# Designing a minibinder for a GntR family regulator

The target is a DNA-binding GntR family transcriptional regulator from Paraburkholderia.

Target sequence: MREVLRHLETEGLVDVIARQGPVVAQLNAGQVSEIYELRGLLEANAARACAEQSTPELVRRLREIRKQIEAAFQVKDLPAVLAYTEHFYEALFEGAQRTVSLAVVKTLNARINRLRALTIATPGRSQESNREMNMMLDAIERRDGDAASSASIAHIRRTAELALAALAQRSEGAAEA

Starting binder: SKLSPKEMASWLILRGFDTIDDLFKFVGKNNGIDIDDPDFEEKVVKLLIFYFKKYPTLKKYIFVGR

Co-folded model of the target and the binder:
């Protein structure tokens, strides 16, 4: 065991183990709900700003990343789905000129990464997510800030529902063991 | 049973592991590495390095503990 840890330290993998476990295990349903509420506020603000500052180049970049997400879903490549989803929101917040907000969202997401992965892997979620993202991108393309904000809020509310359901299943199997 | 690299990476994200030992046993089993192999740990470390290089996002999503 300690020899194993030395190997992981040499290859820079110890941080994977130390950073992830305690954070997720300490969140209750109320805290998870609050994290998703904060994400909703920040992401909706970014979507609105993207619509107000929309350019053909921004829209093209966001649609390309969404297509990469869809392609990754179709071949069941969960790591790629997660990576392209991160790229999508990076591009969204950068296009919105909301880099401080992006840093905050990344901090919030680090606390719920397991729940985020479970929600994305939920059966049927890929089709829902495609529709939600297309509604947001259509609003951004037509420069409709209210519609872009509303689409982002609806997306996050649905994601929060799935995350809370996943947390409830974990609590039944992993209660303070 | 043996998992493709893509399937393995997906399960590394989804399964959750109680200990490093649990993680290593999972990786070894699904790659056909005998747990009694004197080089078991080294072989699993090499596979984990391979998976992390191929799928850099794994560092954010693999859970060990609890």
């Amino acid at each position: 065991m300690r020899e194993v840890l030395r190997h992981l330290e040499t290859e820079g993998l110890v941080d994977v183990i130390a950073r992830q476990g305690p954070v997720v295990a300490q969140l209750n349903a109320g805290q998870v709900s609050e994290i998703y509420e904060l994400r909703g506020l920040l992401e909706a603000n970014a979507a609105r700003a993207c619509a107000e500052q929309s350019t053909p180049e921004l829209v093209r970049r966001l649609r390309e990343i969404r297509k990469q997400i869809e392609a990754a879903f179709q071949v069941k490549d969960l790591p790629a789905v997660l990576a392209y989803t991160e790229h999508f929101y990076e591009a969204l917040f950068e296009g919105a000129q909301r880099t401080v907000s992006l840093a905050v969202v990344k901090t919030l997401n680090a606390r719920i990464n397991r729940l985020r992965a479970l929600t994305i892997a939920t059966p049927g979620r890929s089709q829902e997510s495609n529709r939600e993202m297309n509604m947001m991108l259509d609003a951004i393309e037509r420069r409709d800030g209210d519609a872009a904000s509303s689409a982002s809020i609806a997306h996050i509310r649905r994601t929060a529902e799935l995350a809370l359901a996943a947390l409830a299943q974990r609590s039944e199997g992993a209660a303070e063991a | 049973s043996k998992l493709s690299p893509k399937e393995m990476a997906s399960w590394l994200i989804l399964r959750g592991f109680d200990t490093i030992d649990d993680l290593f046993k999972f990786v070894g089993k699904n790659n056909g590495i005998d747990i009694d192999d004197p080089d078991f740990e080294e072989k699993v470390v090499k596979l984990l390095i391979f998976y992390f290089k191929k799928y850099p996002t794994l560092k954010k999503y693999i859970f060990v503990g609890r």

All structures and binding outcomes here come from computation rather than measurement.

## Step 1: Lys6→Ala

Q: Would Lys6→Ala make the binder better?

A: Probably not; predicted binding looks unchanged. In the binder's first helix, Lys6 hydrogen-bonds to the backbone of target Val75 and rests against target Asp77. Alanine keeps only the Asp77 contact, which suggests the hydrogen bond is dispensable. The starting design remains the template, the best design so far and the basis for the next replacement.

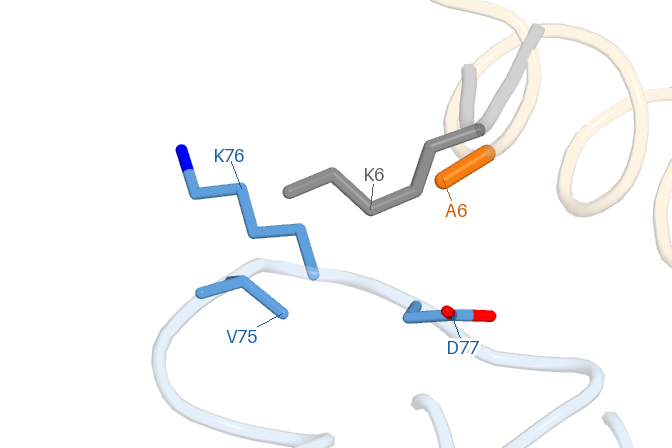
Lys6→Ala is shown beside target Val75, Lys76 and Asp77, with the old side chain gray, the new one orange and target residues blue. In every panel, a dashed line is a polar contact in that particular model; the text goes by what most predictions agree on, which may be fewer bonds.

## Step 2: Thr57→Ser

Q: Where does the Thr57→Ser variant stand relative to the template?

A: About level in predicted binding, so the template stays. Thr57, in the binder's fourth helix, only grazes target Pro79, Ala83 and Glu86. Serine, a methyl group smaller, brushes Glu86 alone. There seems to be little contact here to lose.

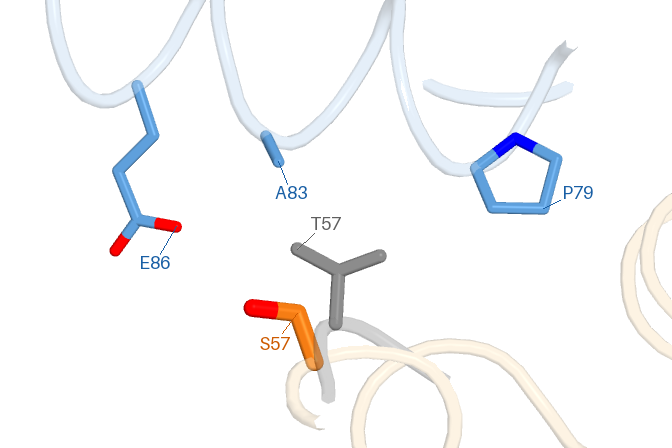
Thr57→Ser is shown with target Pro79, Ala83 and Glu86.

## Step 3: Lys60→Pro

Q: How does predicted affinity change with Lys60→Pro?

A: It falls, and lysine stays. From the fourth helix, binder Lys60 forms a salt bridge with target Glu86, while its backbone hydrogen-bonds to target Asn113. Proline keeps the backbone bond but has no charge for the bridge. Binder Tyr61 also loses its hydrogen bond to Glu86. Leaving that acid without these partners likely explains the drop.

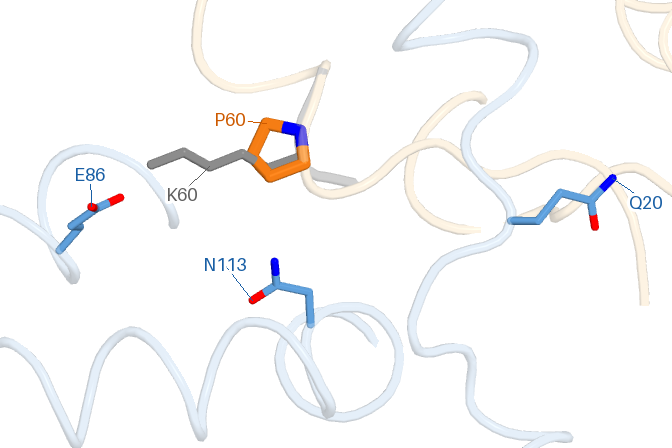
Lys60→Pro is shown with target Gln20, Glu86 and Asn113.

## Step 4: Lys60→Ile

Q: What happens to binding when the binder carries Lys60→Ile?

A: It probably deteriorates sharply, so the replacement is dropped. The variant has no reliably modelled placement on the target. Like proline, isoleucine cannot pair with target Glu86, which points again to the positive charge. Why it fares worse than proline is unclear.

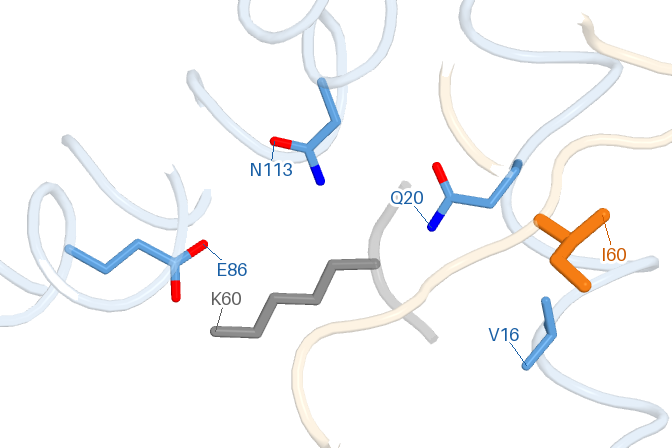
Lys60→Ile is laid onto the earlier design's pose, with target Val16, Gln20, Glu86 and Asn113.

## Step 5: Tyr55→Lys

Q: Should I prioritize Tyr55→Lys when choosing binders to make?

A: No; predicted binding falls steeply, and tyrosine stays. Binder Tyr55 lies in a loop, against target Pro79. With lysine, the binder's position becomes too uncertain to read contacts. Aromatic rings stack well on proline, and a flexible, charged chain is plausibly a poor substitute.

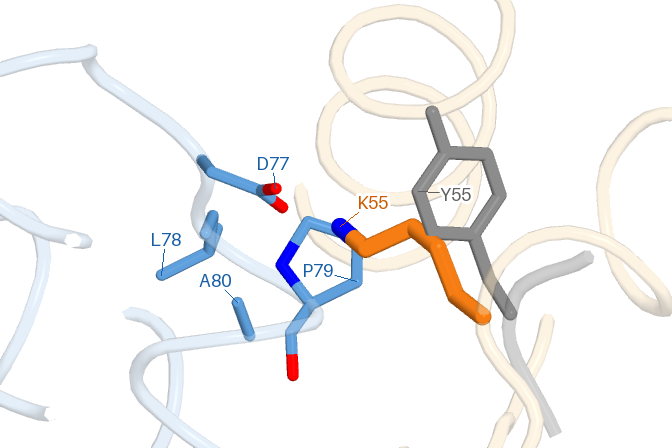
Tyr55→Lys is laid onto the earlier design's pose, with target Asp77, Leu78, Pro79 and Ala80.

## Step 6: Thr57→Ile

Q: Is Thr57→Ile a help, a hindrance, or neither?

A: A help, by prediction, and it enters the template. Where threonine only skims the surface, isoleucine settles against target Pro79, Leu82 and Ala83. Binder Tyr61 gains contact with target Ala117 but loses its bond to target Glu86, and binder Ile20 leaves target Ile17. Since serine changes little, the likely benefit is extra hydrocarbon covering a nonpolar patch.

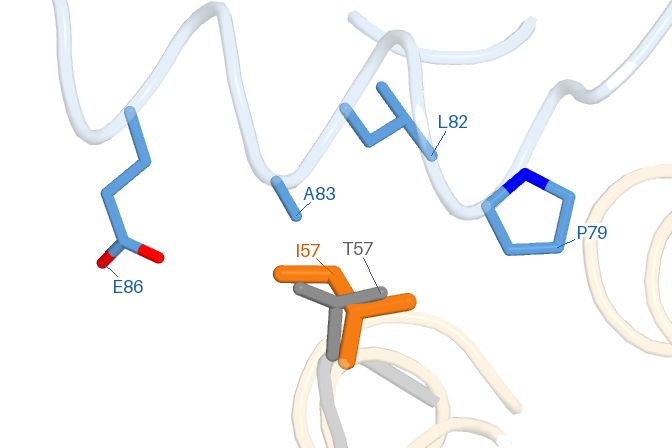
Thr57→Ile is shown with target Pro79, Leu82, Ala83 and Glu86.

## Step 7: Ser10→Asn

Q: Would Ser10→Asn improve the binder?

A: Probably, yes; predicted binding rises, and Asn10 joins Ile57 in the template. Ser10, in the first helix, touches target Leu78. Asparagine keeps that contact and hydrogen-bonds to the backbone of target Lys76 and Leu78. Its longer amide side chain seems to reach polar groups that serine misses.

Elsewhere, binder Ile20 and Phe52 pick up target Ile17 and Val16 respectively, while binder Ile57 and Val64 let go of target Leu82 and Ile17.

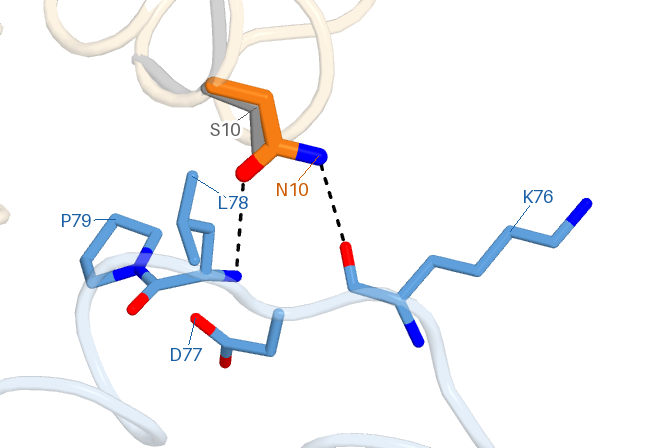
Ser10→Asn is shown with target Lys76, Asp77, Leu78 and Pro79.

## Step 8: Gly16→Tyr

Q: Where does Gly16→Tyr leave the binder relative to the template?

A: Roughly level in modelled binding, so glycine stays. Either residue in this binder loop makes only glancing contact with target Arg114, although binder Ile57 regains target Leu82 in the variant. The large ring apparently finds no surface to cover.

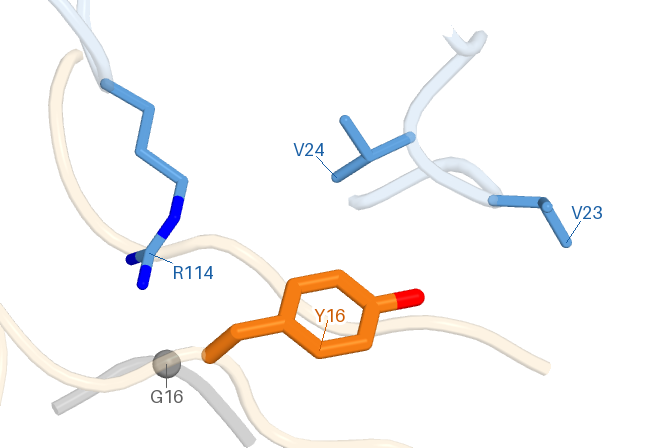
Gly16→Tyr is shown with target Val23, Val24 and Arg114.

## Step 9: Leu14→Phe

Q: What does Leu14→Phe do to predicted affinity?

A: It falls a long way, and leucine stays. In the first helix, binder Leu14 nestles against target Leu78 and Ala121, and its backbone hydrogen-bonds to target Arg114. Phenylalanine loses all of this and meets target Leu118 instead. The rigid ring is probably the wrong shape for the site.

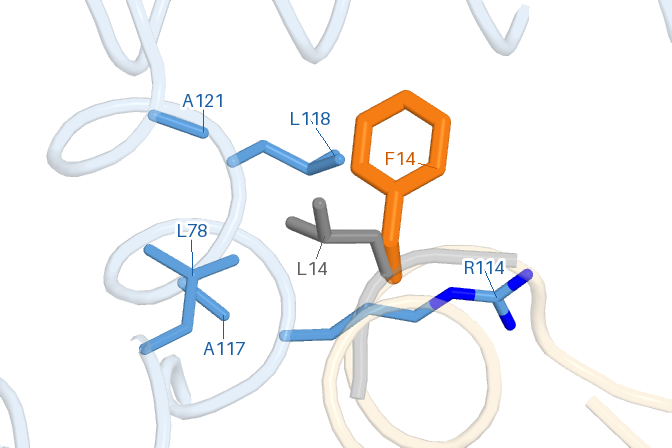
Leu14→Phe is shown with target Leu78, Arg114, Ala117, Leu118 and Ala121.

## Step 10: Tyr55→Gln

Q: What becomes of binding with Tyr55→Gln?

A: It probably weakens, so the template is unchanged. Glutamine still touches target Pro79 and adds a hydrogen bond to target Asp77. Binder Asp21 and Glu41 gain salt bridges to target Arg2, while binder Phe24 and Phe52 lose target Val4 and Val16 respectively. As with lysine, the missing ring may be the cost, and the new polar contacts do not appear to repay it.

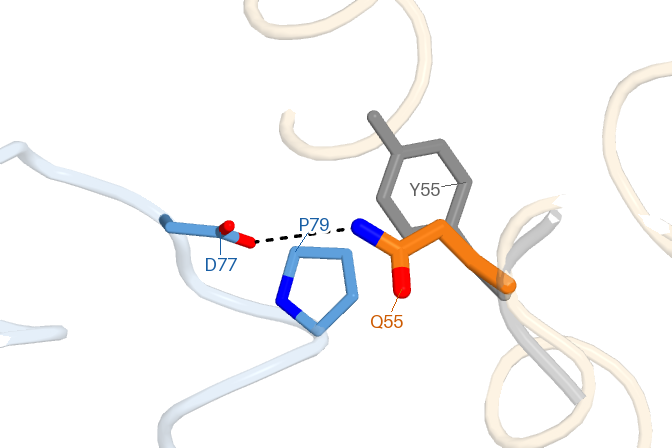
Tyr55→Gln is shown with target Asp77 and Pro79.

## Step 11: Leu14→Met

Q: Does Leu14→Met deserve priority among binders to make?

A: No; predicted binding drops, and leucine stays. Methionine preserves the contacts with target Leu78, Ala121 and Arg114, though binder Ile20 loses target Ile17. The local contacts do not explain the decline. Taken with phenylalanine, it suggests that leucine's compact, branched shape matters as well as its nonpolar character.

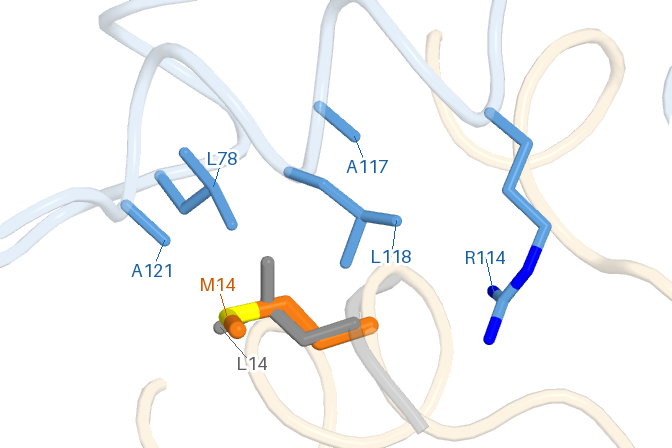
Leu14→Met is shown with target Leu78, Arg114, Ala117, Leu118 and Ala121.

## Step 12: Phe24→Tyr

Q: What is the verdict on Phe24→Tyr: help, hindrance, or neither?

A: Neither, really, in the predictions, and it is not kept. Phe24, in the binder's second helix, leans on target Val4. Tyrosine, with its added hydroxyl, makes no consistent contact with the target, so the Val4 contact seems to contribute little.

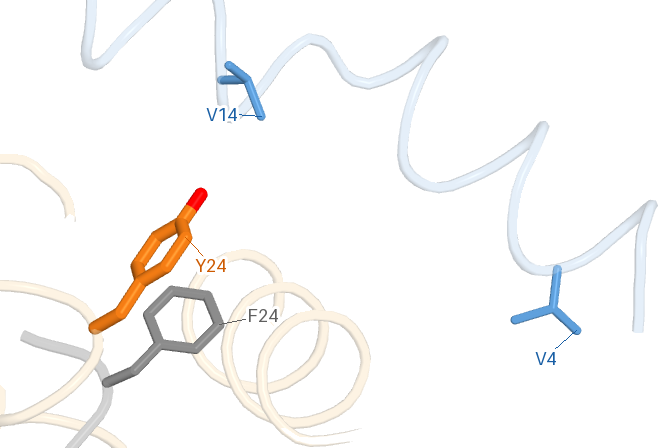
Phe24→Tyr is shown with target Val4 and Val14.

## Step 13: Phe63→Asp

Q: Would Phe63→Asp make a better binder?

A: Probably not; predicted binding is much the same, so phenylalanine stays. In the binder's last loop, Phe63 lies against target Asn113 and Arg114. Aspartate keeps Arg114 and forms a salt bridge with target Arg170. Meanwhile, binder Val45 loses target His7, and binder Tyr61 loses its hydrogen bond to Asn113. An acid suits these arginines, but the gains and losses may cancel.

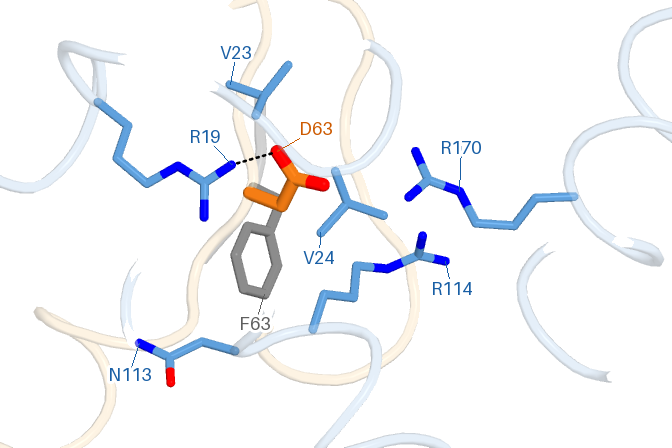
Phe63→Asp is shown with target residues including Asn113, Arg114 and Arg170.

## Step 14: Lys6→Val

Q: How does the Lys6→Val variant compare with the template?

A: It is ahead in predicted binding and becomes the template. Valine gives up lysine's hydrogen bond to target Val75 and its contact with target Lys76, keeping only Asp77. Farther away, the backbones of binder Lys59 and Ile62 gain hydrogen bonds to target Gln20. Alanine also removes the charge, with no gain, so valine's branched shape may seat the binder better. The local contacts do not settle the reason.

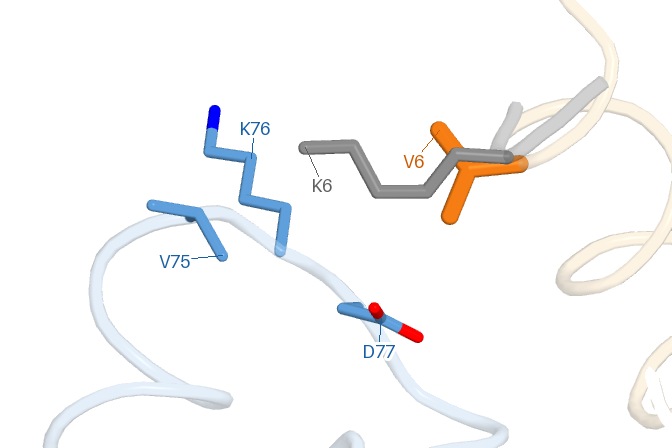
Lys6→Val is shown with target Val75, Lys76 and Asp77.

## Step 15: Leu23→His

Q: Which way does predicted affinity move with Leu23→His?

A: Sharply down, so leucine stays. From the second helix, binder Leu23 presses against target Ile17, whereas histidine holds no lasting contact. A polar ring likely suits this nonpolar partner poorly, and it might also disturb the binder's own packing.

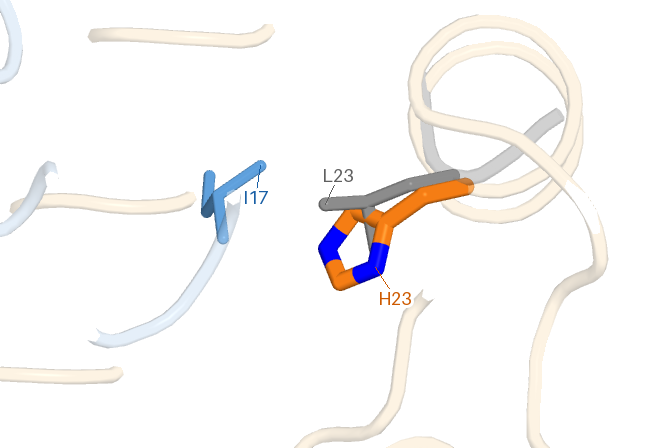
Leu23→His is shown with target Ile17.

## Step 16: Ile62→Val

Q: What happens to binding if the binder carries Ile62→Val?

A: It probably stays level, and the template stands. In the last loop, the backbone of binder Ile62 hydrogen-bonds to target Gln20, while the shorter valine merely skims target Val16. Binder Lys59 also loses its bond to Gln20, and binder Tyr61 its bond to target Asn113. These bonds therefore seem nonessential, which cautions against crediting Gln20 for the gain in step 14.

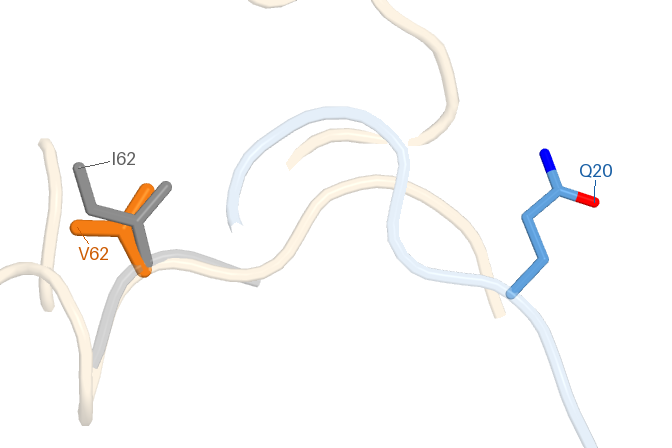
Ile62→Val is shown with target Gln20.

## What this target wants

The best design carries Lys6→Val/Ser10→Asn/Thr57→Ile. It is predicted to bind far better than the start, with a confidently modelled interface.

Final binder: SKLSPVEMANWLILRGFDTIDDLFKFVGKNNGIDIDDPDFEEKVVKLLIFYFKKYPILKKYIFVGR

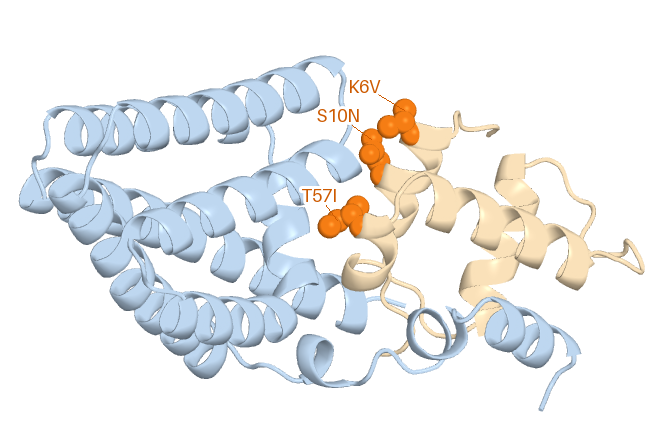
The final complex shows the target in pale blue, the binder in pale orange and the side chains that differ from the start as orange spheres.

The predictions favor nonpolar cover over target Leu78, Pro79, Leu82 and Ala83. On the binder, that means branched Leu14, aromatic Tyr55 and aliphatic Ile57, supported by the untested Ala9, Ile13 and Tyr61. They also favor valine at binder position 6, beside target Asp77, and Leu23 against target Ile17. Binder Val45, Ile49 and Phe52, also untested, extend the contact along the target's N-terminal region.

The favored polar side chains have specific partners: the amide of binder Asn10 meets the backbone of target Lys76 and Leu78, and the positive charge of binder Lys60 meets target Glu86. Binder positions 16, 24, 62 and 63 tolerate the replacements tried, without a predicted gain.

The predictions argue against reshaping binder Leu14, removing the charge of Lys60, or putting polar residues in place of Leu23 or the Tyr55 ring, even when new hydrogen bonds or salt bridges appear in exchange.